The site on this target, a YtxH domain-containing protein from Flavobacteriaceae, posed a problem of mixed chemistry. Its helices offered leucines, aromatic rings and flat stretches of glycine and alanine, interspersed with lysines and glutamates. A binder had to cover the greasy surfaces while accommodating the charges beside them.

Target sequence: MTKGGLLALLGLAGGAFAYWKYKNLSLEEKEELKRKAKKIGNDVKEAAVDVEKTLSEEFNKISGKASEFYKKATE

The starting design was a three-helix minibinder of 86 residues: SLEDLRKLLVKLFVELLKEMTEEEAMDDIKEFFSENRSHFYSIIFDYDSGKISKEEFEIQLAIAKEQFDEVTDMLIEAFDEAAEEQ

The predicted pose of the binder on its target:
């Protein structure tokens, strides 16, 4: 039984990572995050374009990896 | 440590992926992407509507992106490791 199990683990991983890494940000760490955020764009339209590009590129990469693994696993 | 947690999570991903069909895994992955897309857009909407400041927007979006990138990196590593264990 694996229905929704991977989704739950993905959510747990994201939540645990975010909690552990970001719960006690110093001023210096906040400044580092703001520098990284400038790469994503600072108006609504630019941010939306960057989000869609990120999602599309990562989804294609992961889909390719899944295809490779499951094809090999069934051979 | 955070590195130890990451290693454990990757191993758990590997074991779970081996027990799933491609269809089952991709259904869960699609839902994960949908949830993250919704999260990204909620931050954008909050900024566009004036609910959060530009500084809050920048920080929240950067954190959301780093969280997403880290999880997808772990998943990619898990597929690669699972393939090597053939």
């Amino acid at each position: 039984m694996t229905k929704g199990g991977l989704l739950a683990l993905l959510g747990l991983a994201g939540g645990a990572f975010a909690y552990w890494k970001y719960k006690n940000l110093s001023l210096e760490e906040k400044e580092e995050l703001k520098r990284k955020a400038k790469k994503i764009g600072n108006d609504v339209k630019e941010a939306a374009v960057d989000v869609e590009k990120t999602l599309s590129e990562e989804f294609n990469k992961i889909s390719g990896k899944a295809s490779e693994f499951y094809k090999k696993a069934t051979e | 440590s955070l590195e130890d947690l990451r290693k454990l999570l990757v191993k758990l991903f590997v074991e779970l992926l081996k027990e799933m069909t491609e269809e089952e895994a991709m259904d869960d992955i699609k839902e994960f992407f949908s949830e993250n897309r919704s999260h990204f857009y909620s931050i954008i909407f909050d900024y566009d509507s004036g609910k959060i400041s530009k500084e809050e927007f920048e920080i929240q979006l950067a954190i959301a992106k780093e969280q997403f990138d880290e999880v997808t990196d772990m998943l990619i590593e898990a597929f690669d490791e699972a393939a090597e264990e053939q």

Every complex described here was modeled, and every binding outcome is a prediction, not a measurement. Each round mutated the parent, the best design up to that point.

## Round 1: positions 80 and 83

The mutations were D to W at position 80 and A to V at position 83, near the end of helix 3. D80 had formed a salt bridge with target K65, and the A83 backbone a hydrogen bond with target K72.

Computed binding held level, and the parent stayed. W80 found no lasting partner, while V83 lay against target E68, F69 and K72. The added packing may have offset the lost salt bridge.

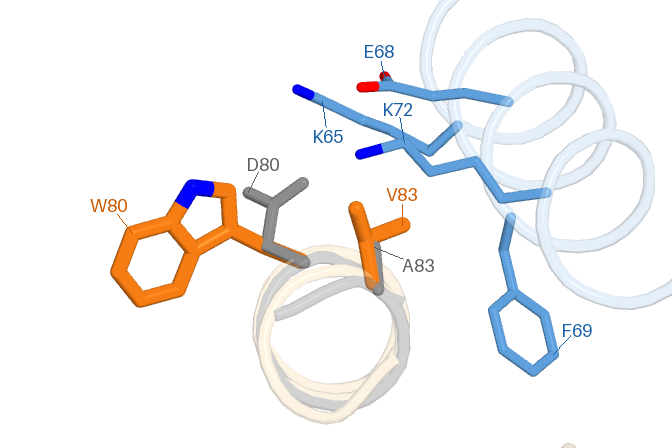
A83V and D80W near target K65, E68, F69 and K72, with old side chains gray, new ones orange and target residues blue. In every panel, a dashed line is a polar contact in that particular model; some don't hold up in repeat predictions, and the text doesn't count them.

## Round 2: positions 13 and 54

F to W at position 13 came with K to H at position 54. F13, in helix 1, had nestled among target L6, L9, L10 and A13; K54 had touched target N42.

Predicted affinity fell sharply, and both were discarded. W13 retained only L6 and L10, H54 grazed target G41, and neighboring binder residues lost contacts. The larger ring probably fitted this leucine patch poorly.

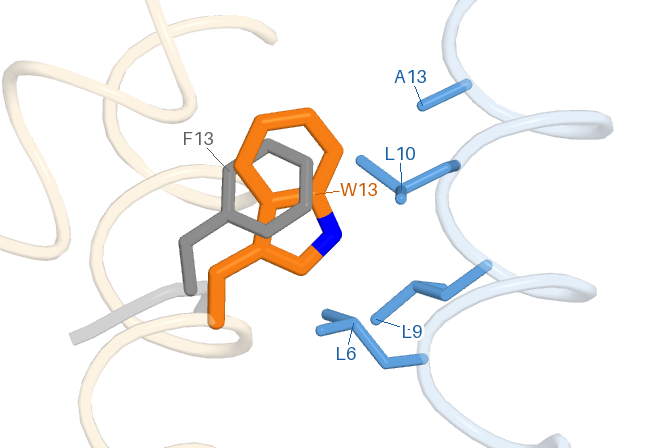
F13W with target L6, L9, L10 and A13.

## Round 3: positions 28, 35 and 44

Helix 2 received D to Y at position 28, E to D at position 35 and I to K at position 44. D28 had hydrogen-bonded to the backbone of target G4, L6 and L7. E35 had skimmed target L7, and I44 had covered target V44 and A47.

The variant came out far behind in the prediction and was dropped. Y28 bonded to the target backbone at K3 and G4, D35 changed little, and K44 lost A47. Removing a carboxylate suited to the start of a helix and placing charge on a nonpolar patch were both plausible costs.

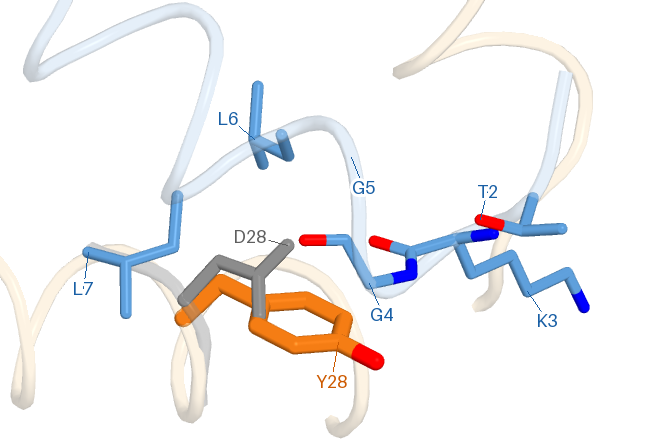
D28Y beside target K3, G4, L6 and L7.

## Round 4: positions 70 and 79

This round made E to L at position 70 and F to M at position 79. In helix 3, E70 had leaned on target F17, and F79 had spanned target K65, A66, F69 and Y70.

Computed binding went down, so the parent remained. L70 had no persistent contact, and M79 reached target I62 but left F69 and Y70. Losing the aromatic packing may have contributed.

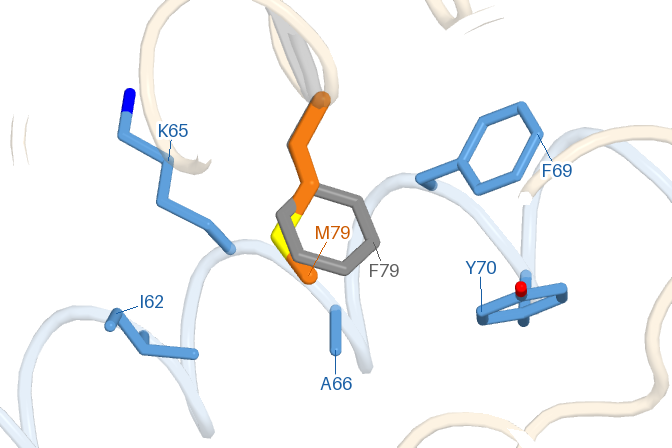
F79M among target I62, K65, A66, F69 and Y70.

## Round 5: positions 58 and 69

Helix 3 took E to Q at position 58 and D to L at position 69. E58 had rested against target A37, while D69 had only brushed target T54.

This design came out ahead in the prediction and became the parent. Q58 kept A37 and hydrogen-bonded to the backbone of target G41, and L69 lay along target E58, although binder E55 lost its salt bridge to target K34. An amide can donate a hydrogen bond where a carboxylate cannot, and leucine removed a negative charge near an acidic residue. Either could have helped.

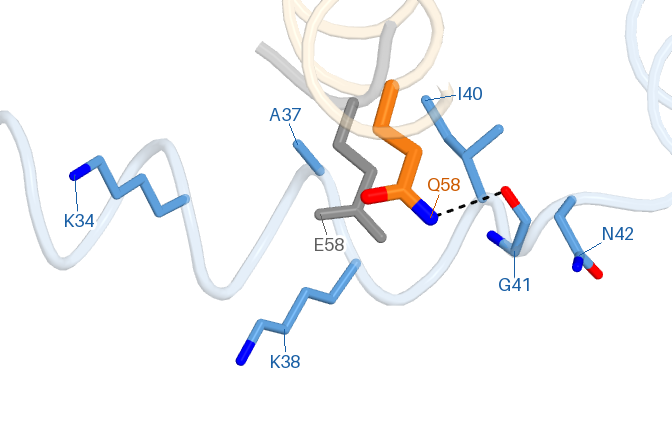
E58Q near target A37, I40 and G41.

## Round 6: positions 1 and 48

The mutations were S to V at position 1 and D to N at position 48. The terminal S1 had scarcely reached target W20, and D48, in helix 2, had touched target V44.

Predicted affinity fell, and neither was kept. V1 met W20 and N48 still touched V44, so the local contacts offered no explanation. Elsewhere, binder Y47 lost a hydrogen bond to the backbone of target N42.

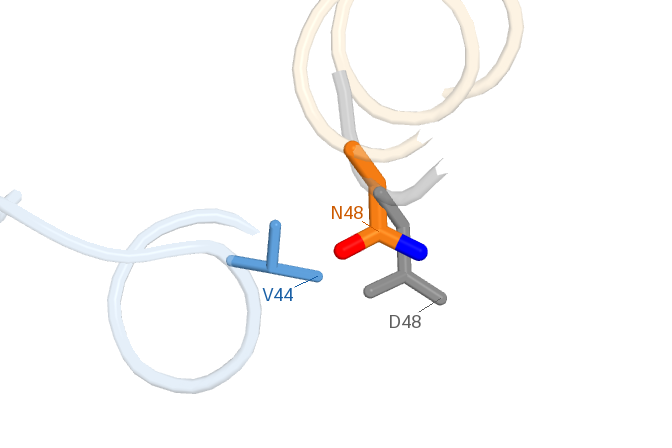
D48N beside target V44.

## Round 7: positions 21 and 59

T to W at position 21 was paired with I to V at position 59. T21, in a loop, had grazed target Y70; I59, in helix 3, had contacted target L33, K34 and A37.

By the model, the variant was about as likely to bind as the parent, which stayed. W21 remained peripheral, and V59 only skimmed K34 and A37. Neither position appeared to carry much of the interface.

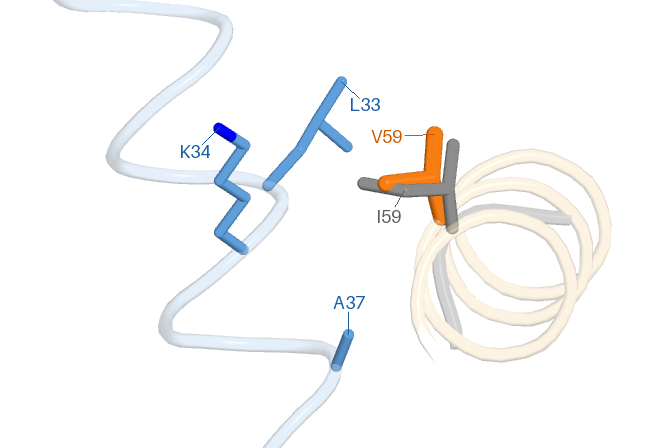
I59V facing target L33, K34 and A37.

## Round 8: positions 25 and 69

Here the changes were A to M at position 25 and L to F at position 69. A25, in helix 2, had sat against target Y70, and L69 against target E58.

Predicted affinity was essentially unchanged, and the parent was retained. M25 added target A66 and F69 added target T54, but helix 1 lost contacts. Both sites seemed to tolerate more bulk without a net gain.

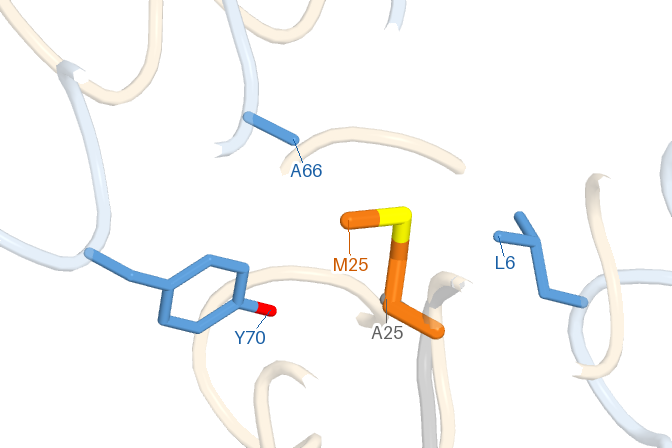
A25M near target L6, A66 and Y70.

## Round 9: positions 40 and 62

F to M at position 40 accompanied A to H at position 62. F40, in helix 2, had covered target V51 and L55, while A62, in helix 3, had reached only target A37.

Computed binding went up, and both mutations entered the parent. M40 preserved the hydrophobic contacts, and H62 extended to target L33 and K36, though binder E66 lost its salt bridge to K36. Histidine plausibly filled space that alanine had left empty, but its effect was not separated from that of methionine.

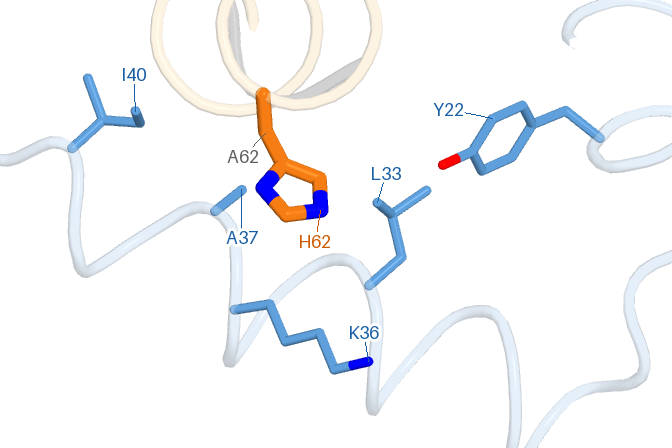
A62H with target L33, K36 and A37.

## Round 10: positions 19, 24 and 40

The mutations were E to S at position 19, E to D at position 24 and M to R at position 40. Neither glutamate had consistently touched the target; M40 had lain over target V51 and L55.

The design was less likely to bind, by the model, and was set aside. S19 and D24 stayed out of contact. R40 formed a salt bridge with target E52 but left V51, and nearby helix 2 residues lost packing. The ion pair apparently did not replace nonpolar coverage.

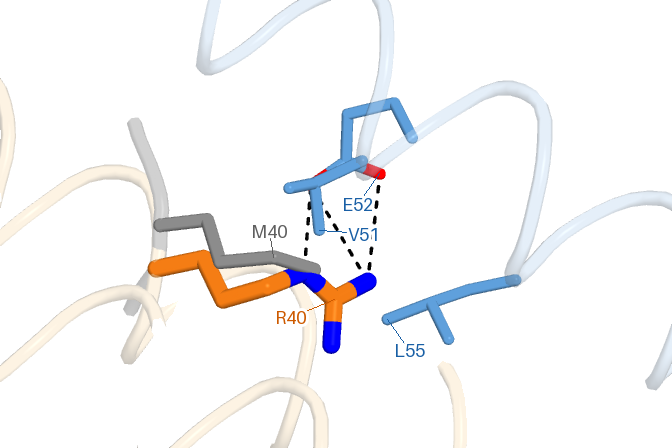
M40R beside target V51, E52 and L55.

## Round 11: positions 21, 35 and 69

This round combined T to V at position 21, E to K at position 35 and L to N at position 69. T21 and E35 had lightly touched target Y70 and L7, respectively. L69 had rested on target T54 and E58.

Predicted affinity dropped, leaving the parent in place. V21 remained marginal and K35 settled against L7, while N69 nearly lost both partners. The small polar side chain may have covered that surface poorly.

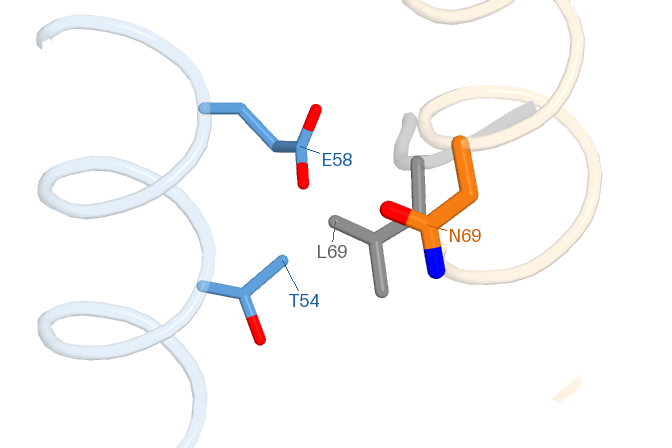
L69N opposite target T54 and E58.

## Round 12: positions 28 and 32

Helix 2 took D to E at position 28 and F to Y at position 32. D28 had bonded to the backbone of target L6 and L7, and F32 had contacted target L10.

The variant drew level in the prediction and was not adopted. E28 bonded to the backbone of target G4, L6 and L7, and Y32 touched both L7 and L10. Unlike the tyrosine tried at 28, glutamate preserved the carboxylate, which probably explained its tolerance.

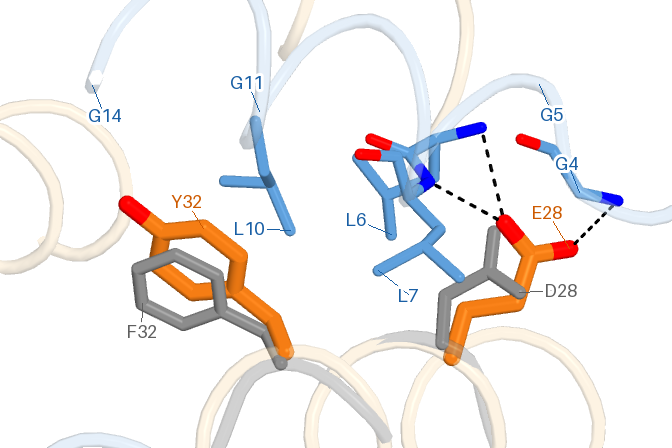
D28E and F32Y near target G4, L6, L7 and L10.

## Round 13: positions 1 and 32

S to A at position 1 came with F to W at position 32. S1 had no stable partner in this parent, and F32 had lain against target L10.

Computed binding declined, and the pair was rejected. A1 made no lasting contact, and W32 touched target L7 and L10, just as tyrosine had. These contacts did not explain the decline, which could have reflected tryptophan's bulk or the loss of serine at the start of helix 1.

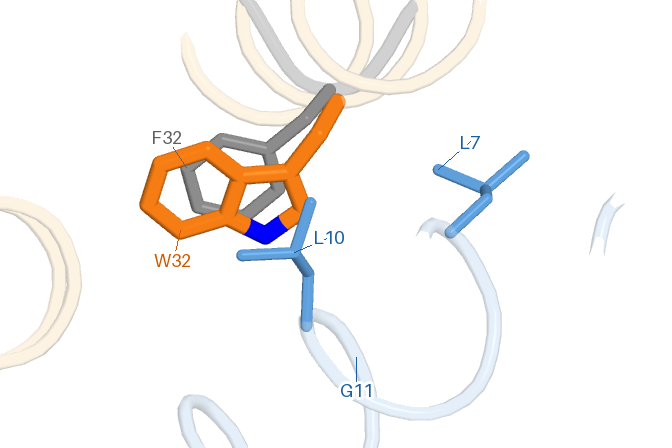
F32W with target L7, L10 and G11.

## Round 14: positions 13, 33 and 35

The changes were F to Y at position 13, F to M at position 33 and E to V at position 35. F13 had occupied the patch around target L6 and L10, F33 had spanned target L55, E58, F59 and I62, and E35 had brushed target L7.

Predicted affinity fell steeply, and the parent stayed. Y13 traded its whole patch for L7, M33 lost L55 and I62, and V35 met target G11 and L12. Helix 1's contacts shifted broadly, suggesting that one or both phenylalanines had held the arrangement together.

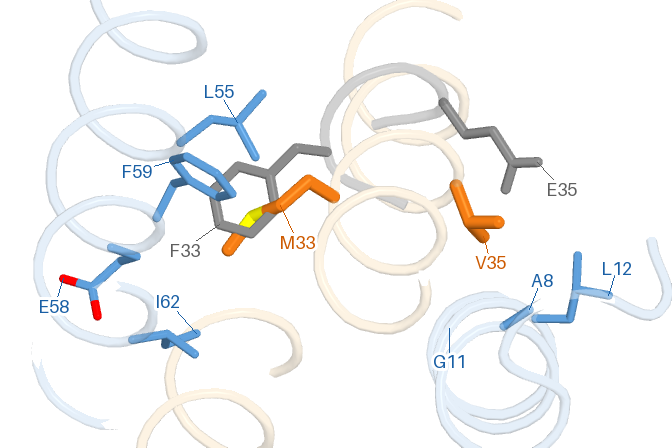
F33M and E35V with target G11, L12, L55, E58, F59 and I62.

## Round 15: positions 24 and 69

E to R at position 24 was joined by L to M at position 69. E24 had lacked a regular partner, whereas L69 had touched target T54 and E58.

The design came out behind in the prediction and was discarded. R24 grazed target K3 and G4, and M69 lost T54. Thinner packing or a positive charge near the target's lysine could have been responsible.

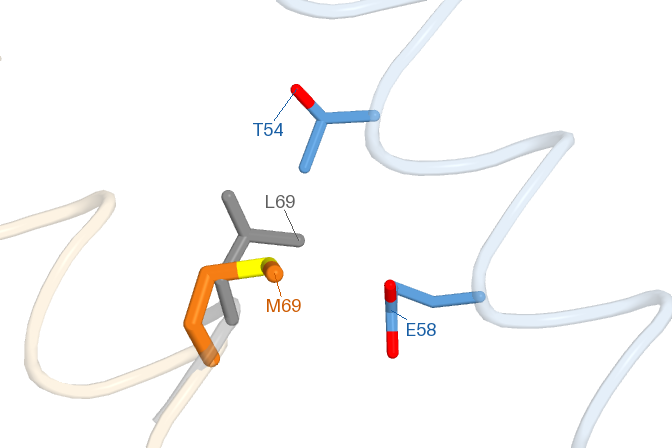
L69M near target T54 and E58.

## Round 16: positions 63, 66 and 67

Helix 3 received I to M at position 63, E to D at position 66 and Q to T at position 67. I63 had contacted target Y22 and L33, E66 had paired with target K21, and Q67 had lain over target G14, F17 and A18.

Predicted affinity rose, and all three were carried forward. M63 kept the same partners, D66 retained the salt bridge while adding a hydrogen bond to Y22, and T67 touched G14 and F17. Shorter side chains at 66 and 67 may have suited the close approach of the helices, though no mutation was tested alone.

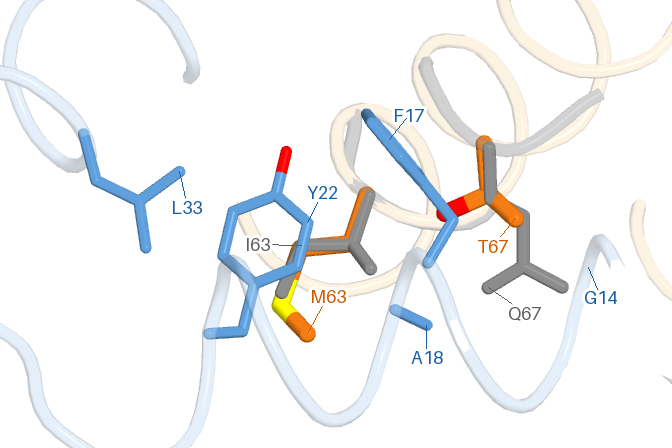
Q67T and I63M with target G14, F17, A18, Y22 and L33.

## Round 17: positions 61, 69 and 79

The mutations, all in helix 3, were L to P at position 61, L to V at position 69 and F to W at position 79. L61 had touched target I40; L69, target T54 and E58; and F79, target K65, A66, F69 and Y70.

By the model, the variant was much less likely to bind, and it was dropped. P61 lost I40 and V69 lost T54, although W79 added target I62 and a hydrogen bond to Y70. Proline, which disrupts helical hydrogen bonding, was the likeliest cause.

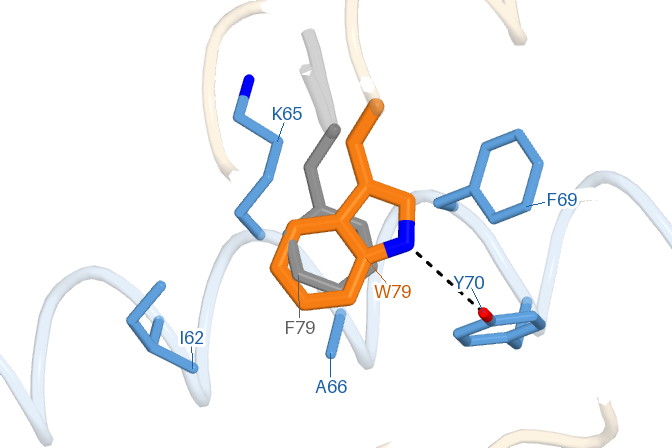
F79W among target I62, K65, A66, F69 and Y70.

## Round 18: positions 22 and 58

E to V at position 22 was combined with Q to F at position 58. E22, in helix 2, had touched target Y70. Q58 had contacted target A37 and I40 and bonded to the backbone of target G41.

Computed binding went down, and the parent stood. V22 kept Y70, while F58 spread toward target L33 and K36 and gave up the hydrogen bond. That bond may have been worth more than the broader nonpolar contact.

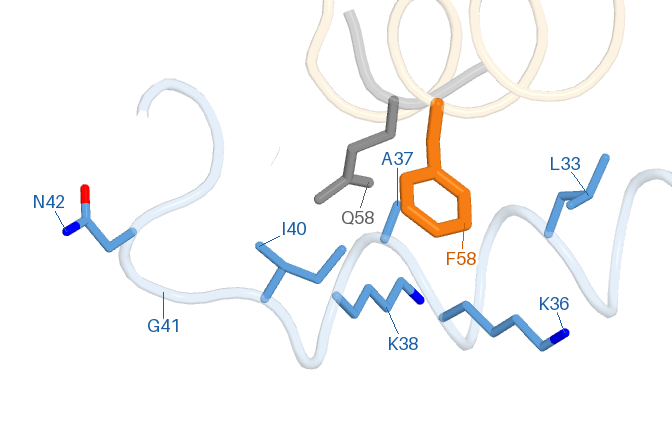
Q58F near target L33, K36, A37, I40 and G41.

## What the predictions favored

The best design was the one from round 16, carrying M40, Q58, H62, M63, D66, T67 and L69. It came out far ahead of the start in the prediction, with a confidently modeled interface.

Its sequence: SLEDLRKLLVKLFVELLKEMTEEEAMDDIKEFFSENRSHMYSIIFDYDSGKISKEEFQIQLHMAKDTFLEVTDMLIEAFDEAAEEQ

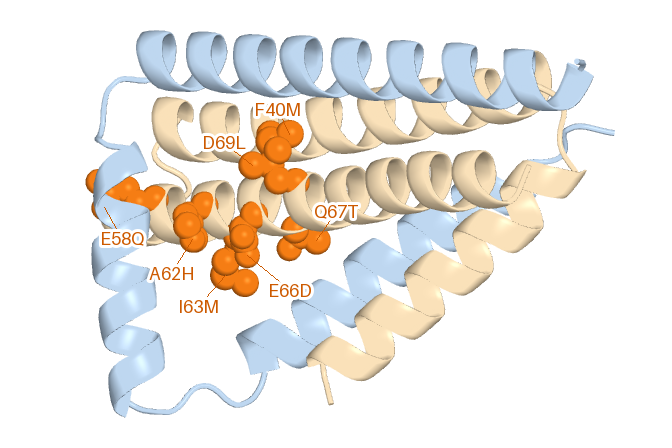
The final complex, with the target pale blue, the binder pale orange and side chains that differ from the start as orange spheres.

Although mutations were always tested in groups, the predictions favored a consistent hydrophobic framework: binder F13 against target L6, L9, L10 and A13; F33 against target L55, F59 and I62; and F79 against target F69 and Y70. Nonpolar side chains also suited position 40, over target V51 and L55, and position 44, over target V44 and A47. Leucine or phenylalanine served at 69, and phenylalanine or tyrosine at 32.

Around that framework, the favored binder placed a carboxylate at 28 against the target's backbone, an amide at 58 beside target G41, and an aspartate at 66 between target K21 and Y22. Its H62 and M63 covered target L33, and the compact T67 faced target G14.

The predictions argued against larger rings at 13, tryptophan at 32, positive charges at 40 or 44, and proline within helix 3. A new salt bridge or extra contact was seldom enough when existing packing or a backbone hydrogen bond was lost.